The target was a bacterial acetyltransferase (GNAT) domain protein.

Target sequence: MLSSFTEILTNRFILRPLSVCDVSERYVTWLNDQVTSQYITAKLNLDELRQYVLKRNAQMDTLFLGIFEKETRLHIGNIKYEPVNSVLGYAIMGILIGEADYRGKGVATEVISASANWLCQFCNIKQIVLGLNRANIAAIRAYQKTGFVEELTTLIQTVSAENLTMVWHL

Starting minibinder sequence: MKLKLTKEQKEKLKKRKKEFKSYAFGQAFAKYAEKNYGIDGASFELLFFEIKEKNPGVNFFQLFKEILEEAKKQ

Computed backbone of the complex, before any changes:
């Protein structure tokens, strides 16, 4: 009962909040990876990343979770919902699969499905929204497999024609 | 584990709720605590805000566990 509410489990992963102890040089390298940096705006050193984590934990409308492999406890990525708006029933999502060995293995679908269902069950969330660069074909396909469709929305302000929005109606 | 709030405490809680346009986690955690542990939801929300103000970096899941432990000391 308590564990089913205070951590989110999937077949392979534990989704839980980060602490400063979870911030590693490996996590820093995910943000500085050339492939990753094309689609991520933040390039942070170790101390800046610790502050980033602390700030997200402090925000009253943010769910920021590390993705940890159950068997090894290896931190392989993050999923963030910022903001979570229970009044209007939406959450804006970002996901990062930082460890290359876990890409292309259905991790995004598994993690998004579990965390979105938790938000639906406990926070009255009815839609998950994201924005991404339309050149990121692999991410678009993964989101489509999860249940997202390309859909214009006023919930995210797009900054250029290179970006699209996708929505998953739960 | 019901706590009775004074009039002043109820007004403090009402003011806090107006300060946030979205208050998803405090409400969700209070409803869960009330249903599963019999803790007064308004008292849970007040403790949630007070502990979060005192320790802004505490994550929501740890905060929920801390409130449960405090309630057990009643």
């Amino acid at each position: 009962m308590l564990s089913s509410f205070t951590e989110i489990l999937t077949n392979r992963f534990i989704l839980r909040p980060l602490s400063v102890c979870d911030v590693s040089e490996r996590y820093v390298t995910w943000l500085n990876d050339q492939v990753t940096s094309q689609y991520i705006t933040a390039k942070l050193n170790l101390d800046e990343l610790r502050q980033y984590v602390l700030k997200r934990n402090a925000q009253m409308d943010t769910l920021f979770l590390g993705i940890f492999e159950k068997e090894t406890r290896l931190h392989i990525g993050n999923i963030k919902y910022e903001p979570v708006n229970s009044v209007l029933g939406y959450a804006i999502m970002g996901i990062l699969i930082g460890e290359a060995d876990y890409r292309g293995k259905g991790v995004a679908t598994e993690v998004i499905s579990a965390s979105a269902n938790w938000l639906c069950q406990f926070c009255n969330i009815k839609q998950i929204v994201l924005g991404l660069n339309r050149a990121n074909i692999a991410a678009i396909r993964a989101y489509q497999k999860t249940g997202f469709v390309e859909e214009l929305t006023t919930l995210i302000q797009t900054v250029s024609a290179e970006n699209l929005t996708m929505v998953w109606h739960l | 584990m019901k706590l009775k709030l004074t009039k002043e405490q109820k007004e403090k809680l009402k003011k806090r709720k107006k300060e946030f346009k979205s208050y998803a986690f405090g409400q969700a955690f209070a409803k869960y605590a009330e249903k599963n542990y019999g803790i007064d939801g308004a008292s849970f929300e007040l403790l949630f805000f007070e502990i979060k103000e005192k320790n802004p970096g505490v994550n929501f899941f740890q905060l929920f566990k801390e409130i449960l432990e405090e309630a057990k000391k009643q």

All structures and binding outcomes described here were predicted by computation rather than measured.

## Mutant 1: F20V/K21M/F64L

The starting design served as the first template, the best design so far. Its Phe20 lay against target Met60, Lys21 grazed target Val87, and Phe64, in helix 4, covered target Leu2, Phe5 and Thr6. In the model, F20V/K21M/F64L appeared to leave the binder far worse at binding. No reliable complex emerged, so new contacts could not be assigned. Shrinking two aromatic side chains may have removed too much nonpolar surface.

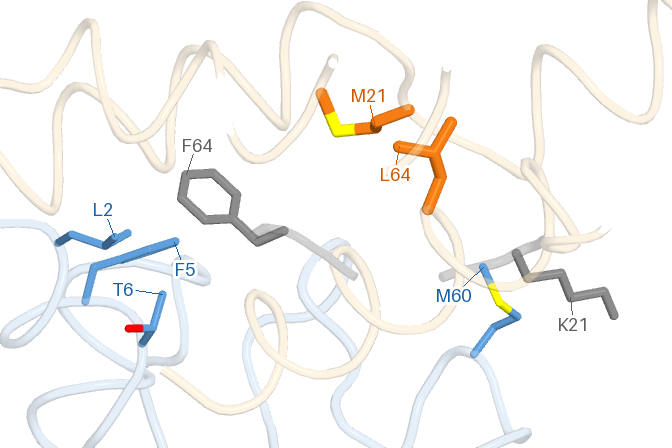
F64L and K21M laid onto the template's pose near target Leu2, Phe5, Thr6 and Met60, with old side chains gray, new ones orange and target residues blue. Here and below, any dashes link polar atoms that lie close in one sampled model; the text goes by what most predictions agree on, which may be fewer bonds.

## Mutant 2: A24T/A28W/V58S

In binder helix 2, Ala24 met target Val84, and Ala28 brushed target Phe5, Phe122 and Cys123; loop residue Val58 had no lasting partner. The predicted affinity of A24T/A28W/V58S came out far behind the template's. The mutant could not be placed with confidence, perhaps because tryptophan needed more room than the target left around a methyl group.

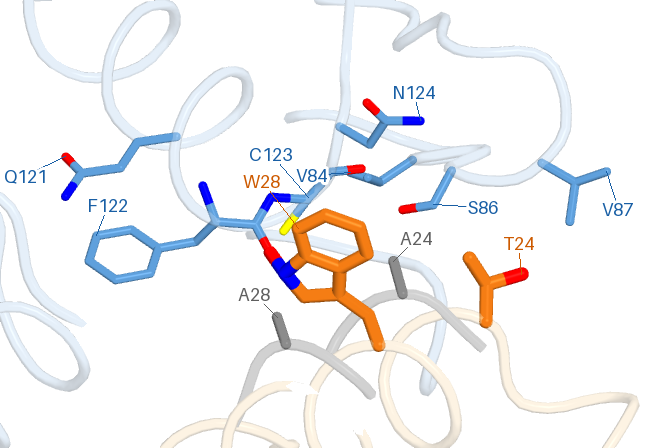
A28W and A24T with target Val84, Ser86, Phe122 and Cys123.

## Mutant 3: F25A/F49V/N59D

Binder Phe25 sat among target Asp61, Thr62, Leu63, Val84, Trp118 and Cys123, while binder Phe49 and Asn59 touched target Met60 and Pro17, respectively. With F25A/F49V/N59D built in, the binder was predicted to be a far looser partner. Its position became uncertain. Alanine probably left the largely hydrophobic pocket around Phe25 unfilled, although the other substitutions may have contributed.

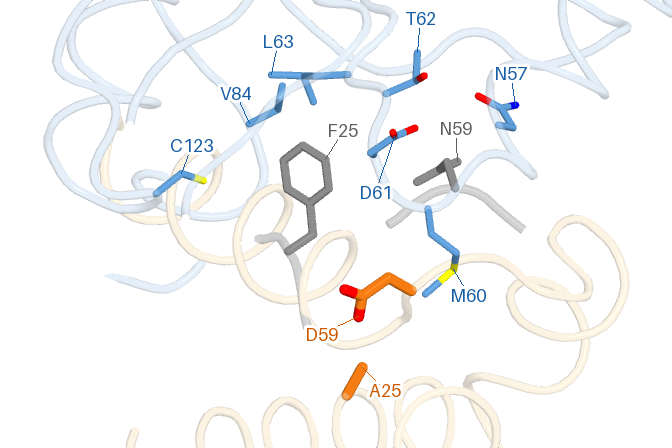
F25A and N59D laid onto the template's pose, with target Asn57, Leu63, Val84 and Cys123.

## Mutant 4: S22F/F25I/F49T

Binder Ser22 hydrogen-bonded to the backbone of target Val84 and Ser86, Phe25 filled its pocket, and Phe49 leaned on target Met60. As long as it carried S22F/F25I/F49T, the binder was expected to fall far short of the template. No dependable binding mode was found. Lost serine hydrogen bonds and reduced aromatic packing were both plausible causes.

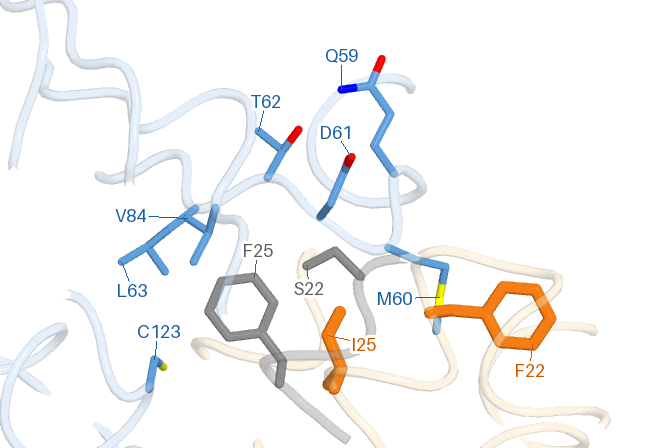
F25I and S22F laid onto the template's pose, with target Met60, Thr62, Leu63 and Val84.

## Mutant 5: Y37R/F64A

Binder Tyr37 only skimmed target Leu2, whereas Phe64 rested on target Leu2, Phe5 and Thr6. Modeling suggested that Y37R/F64A loosened binding relative to the template. The geometry was unresolved, but alanine would presumably cover little of this mostly nonpolar patch near the target's N-terminus.

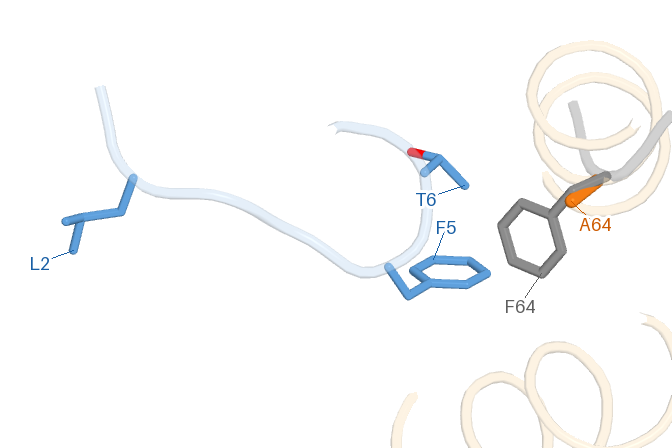
F64A with target Leu2, Phe5 and Thr6.

## Mutant 6: F25I/K65E

This pair altered the binder's pocket residue, Phe25, and Lys65, which touched target Thr6 from helix 4. Assessed computationally, F25I/K65E greatly underperformed the template. Without a trustworthy complex, the effect of a smaller, branched pocket residue could not be separated from that of the charge reversal.

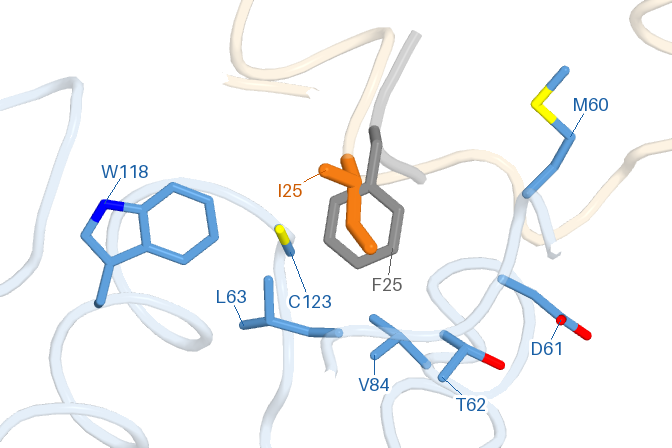
F25I with target Thr62, Leu63, Val84, Trp118 and Cys123.

## Mutant 7: Y23F/Y32R

Binder Tyr23, in a loop, lightly touched target Met60. Binder Tyr32, in helix 2, lay against target Phe5 and Phe122 and hydrogen-bonded to the backbone of target Met1. In the model, Y23F/Y32R appeared to make binding far worse. The binder found no well-defined position, possibly because a flexible, charged arginine was a poor replacement for a ring among aromatic neighbors.

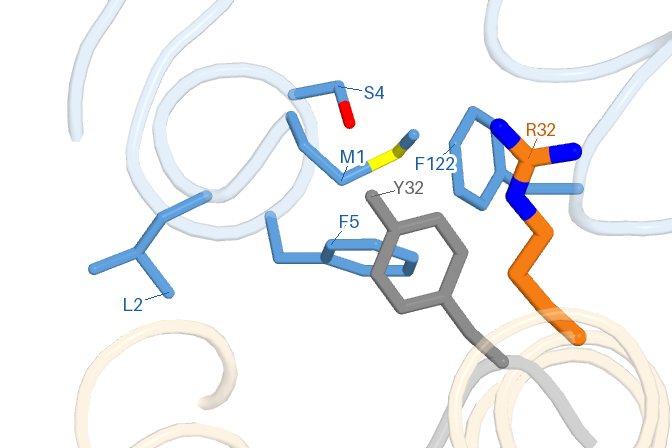
Y32R with target Met1, Leu2, Phe5 and Phe122.

## Mutant 8: K21R/F25Y/Y32W

Binder Lys21 just reached target Val87, Phe25 occupied the pocket, and Tyr32 adjoined target Phe5 and Phe122. The computed affinity of K21R/F25Y/Y32W came out far behind the template's. No credible arrangement was obtained. Although each substitution kept its chemical class, a buried hydroxyl at position 25 or a larger ring at 32 may have fitted badly.

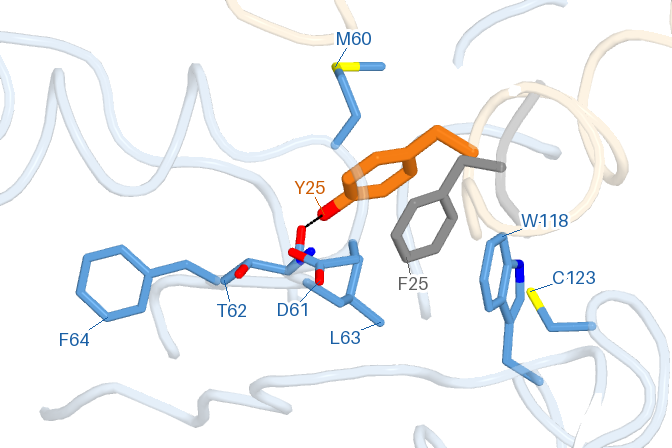
F25Y with target Asp61, Thr62, Leu63, Trp118 and Cys123.

## Mutant 9: S22P/Y23F

Binder Ser22 contacted target Asn85 and bonded to the backbone on either side of it, while Tyr23 grazed target Met60. With S22P/Y23F built in, the binder was predicted to be an essentially unchanged partner, and the template was kept. Pro22 gave up the hydrogen bonds but met target Val87, and Phe23 settled against target Met60, so nonpolar contact may have offset the polar loss. The tolerance of Y23F here pointed to Y32R as the likelier liability in mutant 7.

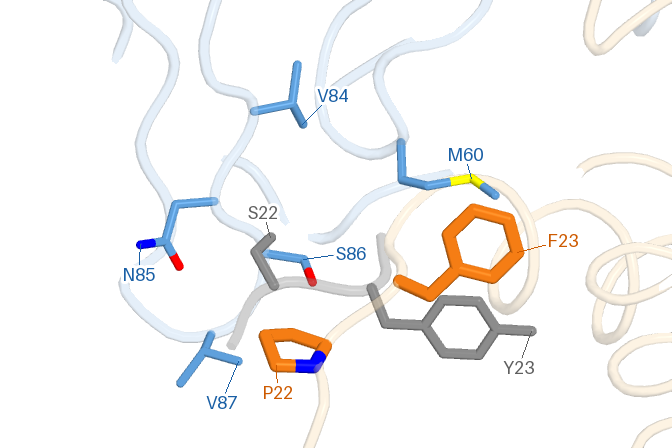
S22P and Y23F with target Met60 and Val84 through Val87.

## Mutant 10: F29M/N59D/F61Y

Binder Phe29 contacted target Phe5 and Trp118, Asn59 touched target Pro17, and Phe61 spanned target Thr6, Glu7, Pro17 and Trp118. While it included F29M/N59D/F61Y, the binder was expected to trail the template by a wide margin. Its placement was unreliable. The new carboxylate or hydroxyl may have been costly to bury.

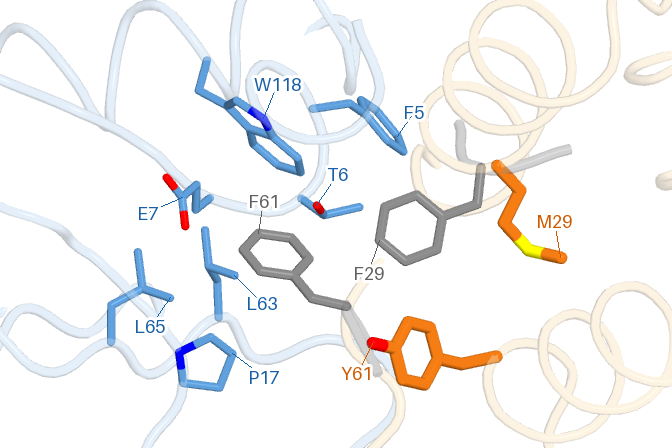
F61Y and F29M laid onto the template's pose, with target Phe5, Thr6, Pro17 and Trp118.

## Mutant 11: F25I/F60K

Binder Phe25 filled the pocket lined by target Leu63, Val84 and Trp118, whereas Phe60, in helix 4, made no persistent contact. The modeled complex suggested that F25I/F60K tightened binding greatly, and this mutant became the template.

The binder shifted on the target. Its Lys60 hydrogen-bonded to the backbone of target Arg56, Asn57, Gln59 and Thr62, formed a main-chain bond with Asn57, and lay along Gln59 and Met60. Binder Ile25 kept target Thr62, Leu63 and Val84, Ala28 closed on target Phe5, and Phe61 left target Trp118. Lysine's ammonium group suits the carbonyls exposed where a helix ends, as the target's did here. Since F25I had appeared in two losing mutants, lysine was the likelier source of the gain, though it was never tested alone.

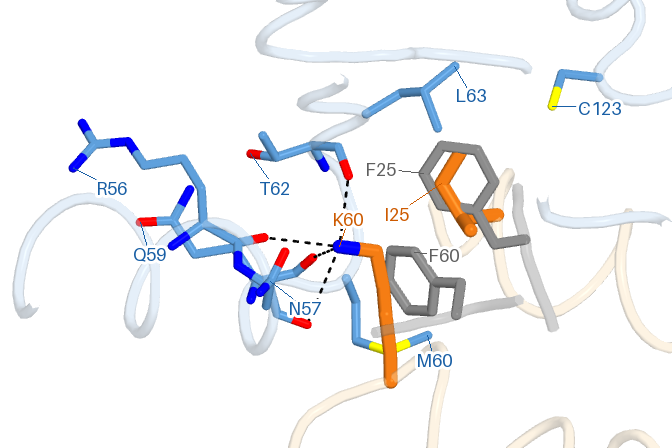
F25I and F60K with target Arg56, Asn57, Gln59, Thr62 and Leu63.

## Mutant 12: A28L/F48S/F61H

In the new template, Ala28 faced target Phe5 and Phe122, Phe48 touched target Met60, and Phe61 met target Thr6, Pro17 and Leu63. On computational assessment, A28L/F48S/F61H performed far below the template. No convincing complex remained. Leucine may have crowded position 28, as suspected for tryptophan, while serine and histidine reduced hydrophobic surface.

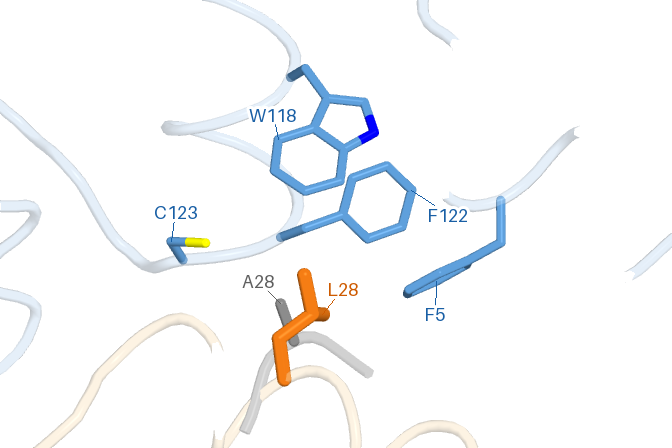
A28L with target Phe5, Trp118, Phe122 and Cys123.

## Mutant 13: F29M/V58I/N59S

Binder Phe29 rested on target Phe5. In the loop before helix 4, Val58 brushed target Asn57 and Ala58, and Asn59 contacted target Asn57. In the model, F29M/V58I/N59S appeared to improve binding, and all three substitutions entered the template.

Binder Met29 and Ser59 kept their predecessors' partners, and Ile58 only grazed target Ala58, so the local contacts explained little. Elsewhere, binder Ala24 and Ile25 gained main-chain hydrogen bonds with target Met60, and Lys21 engaged target Val87, although Lys52 lost a bond to target Ala58. Better seating of helix 2 was a possible explanation.

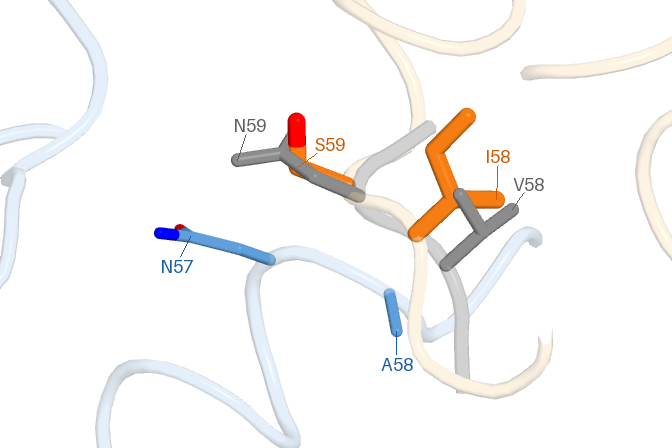
N59S and V58I with target Asn57 and Ala58.

## Mutant 14: K52M/F64I

Binder Lys52, in helix 3, lay against target Met60, and Phe64 bridged target Leu2 and Phe5. The predicted affinity of K52M/F64I came out far behind the template's. Met52 retained target Met60, but Ile64 reached only target Phe5. Isoleucine may have been too short to span the patch, even though binder Tyr32 picked up contact with target Leu2.

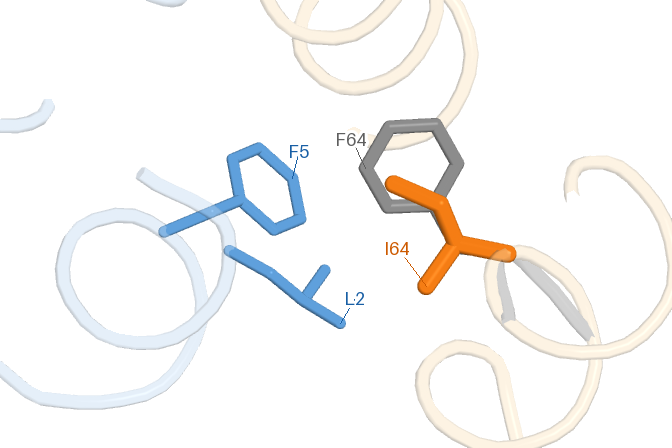
F64I with target Leu2 and Phe5.

## Mutant 15: Y23M/A28G

Binder Tyr23 now leaned on target Met60, and Ala28 on target Phe5 and Phe122. With Y23M/A28G introduced, the binder was predicted to be about as tight a partner as before, and neither substitution was retained. Met23 preserved its predecessor's contact, while Gly28 only skimmed target Phe122 and Cys123. New contacts, including a hydrogen bond from binder Lys31 to the backbone of target Gln121, may have compensated for the missing methyl group.

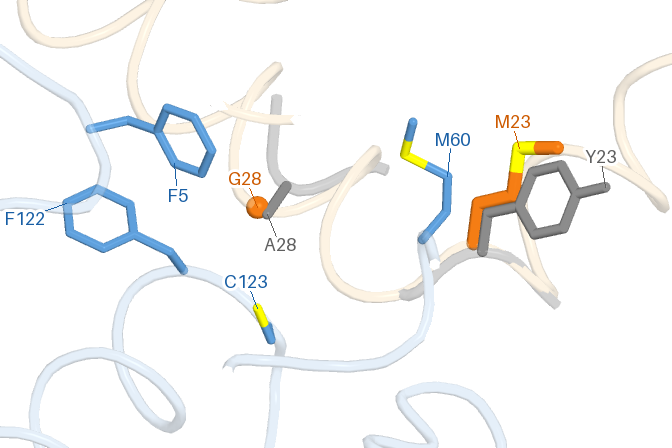
A28G and Y23M with target Phe5, Met60, Phe122 and Cys123.

## Mutant 16: I25L/F48Y/K60L

Binder Ile25 contacted target Met60, Asp61, Val84 and Trp118, Phe48 touched target Met60, and Lys60 held its backbone hydrogen bonds. As long as I25L/F48Y/K60L was present, the binder was expected to underperform the template severely. It shifted, with Leu25 meeting target Thr62, Leu63 and Trp118 and Tyr48 staying on target Met60. Binder Leu60 lost all of lysine's hydrogen bonds and made only glancing contacts, which supported, without proving, an anchoring role for lysine.

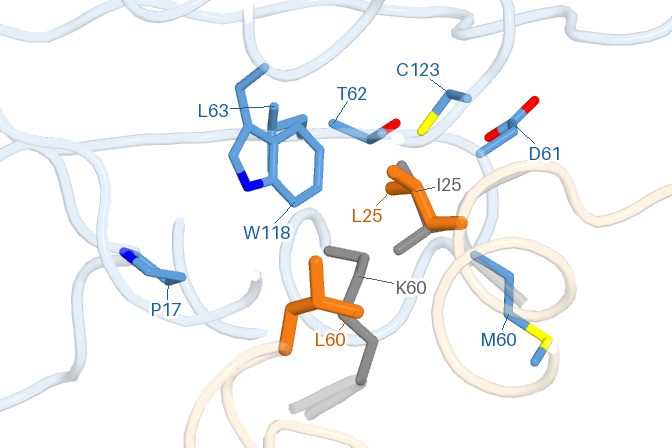
I25L and K60L with target Pro17, Met60, Thr62, Leu63 and Trp118.

## Mutant 17: Y23M/A24S/F48L

Binder Tyr23 and Phe48 both touched target Met60, while Ala24 bonded to its main chain and contacted target Val84. The modeled complex suggested that Y23M/A24S/F48L tightened binding, and it became the template. Ser24 kept alanine's interactions and added hydrogen bonds to the backbone of target Val84 and Ser86, the original partners of binder Ser22. Met23 stayed on target Met60, which Leu48 scarcely reached. The small hydroxyl donor was the most plausible benefit, although it was not isolated.

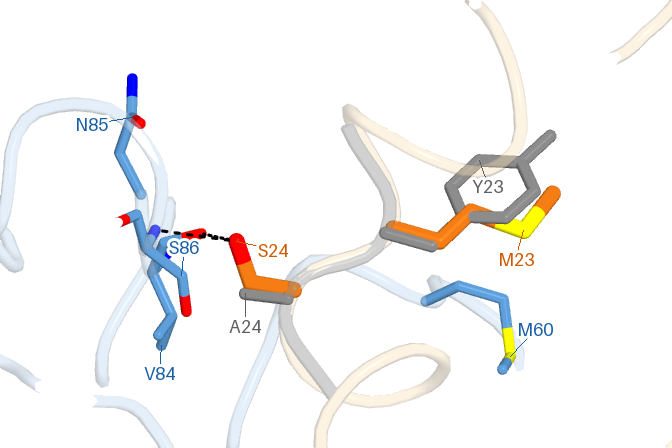
A24S and Y23M with target Met60, Val84, Asn85 and Ser86.

## Mutant 18: G26W/Y37T/F64M

Binder Gly26 and Tyr37 grazed target Met60 and Leu2, respectively, and Phe64 covered target Leu2 and Phe5. Evaluated in the model, G26W/Y37T/F64M greatly underperformed the template. Trp26 pressed on target Met60, which lost its main-chain bond with binder Ser24 and its packing with binder Ile25 and Leu63. Thr37 had no stable partner, and Met64 kept only target Phe5. Crowding by tryptophan and poorer coverage of target Leu2 may both have mattered.

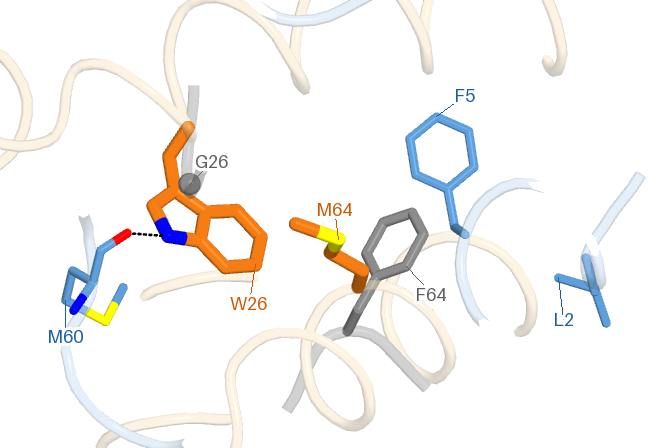
F64M and G26W with target Leu2, Phe5 and Met60.

## The resulting design

Mutant 17 was the best design overall, with predicted binding far better than at the start and a confidently modeled interface. It carried Y23M/A24S/F25I/F29M/F48L/V58I/N59S/F60K.

Final sequence: MKLKLTKEQKEKLKKRKKEFKSMSIGQAMAKYAEKNYGIDGASFELLLFEIKEKNPGISKFQLFKEILEEAKKQ

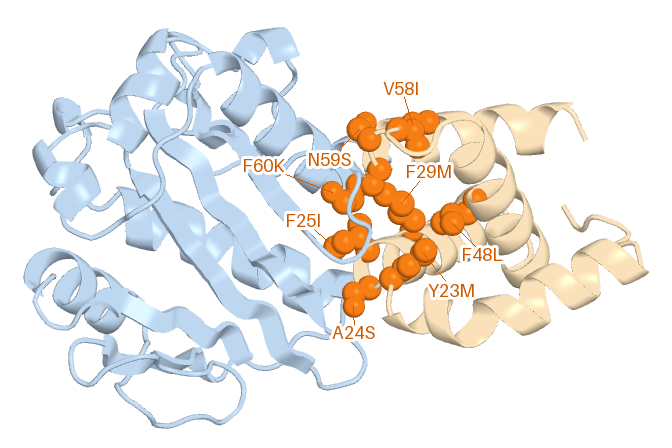
The final complex, with the target pale blue, the binder pale orange and side chains that differ from the start as orange spheres.

Because substitutions were always combined, preferences at single positions remained inferences. The predictions favored hydrogen-bond donors facing exposed target backbone: lysine at binder position 60 for the stretch from Arg56 to Thr62, and serine at 24 for target Val84 and Ser86. They also favored nonpolar contact around target Met60 and Val84, supplied by binder Met23, Ile25 and Leu63, although isoleucine at 25 succeeded only alongside Lys60.

Around target Leu2, Phe5, Pro17 and Phe122, the predictions favored keeping the binder's aromatic Tyr32, Phe61 and Phe64, with a small residue at 28 and methionine or phenylalanine at 29. They disfavored designs with bulk at 26 or 28, aspartate at 59, leucine in place of Lys60, or any of the tested replacements for the rings at 32, 61 and 64.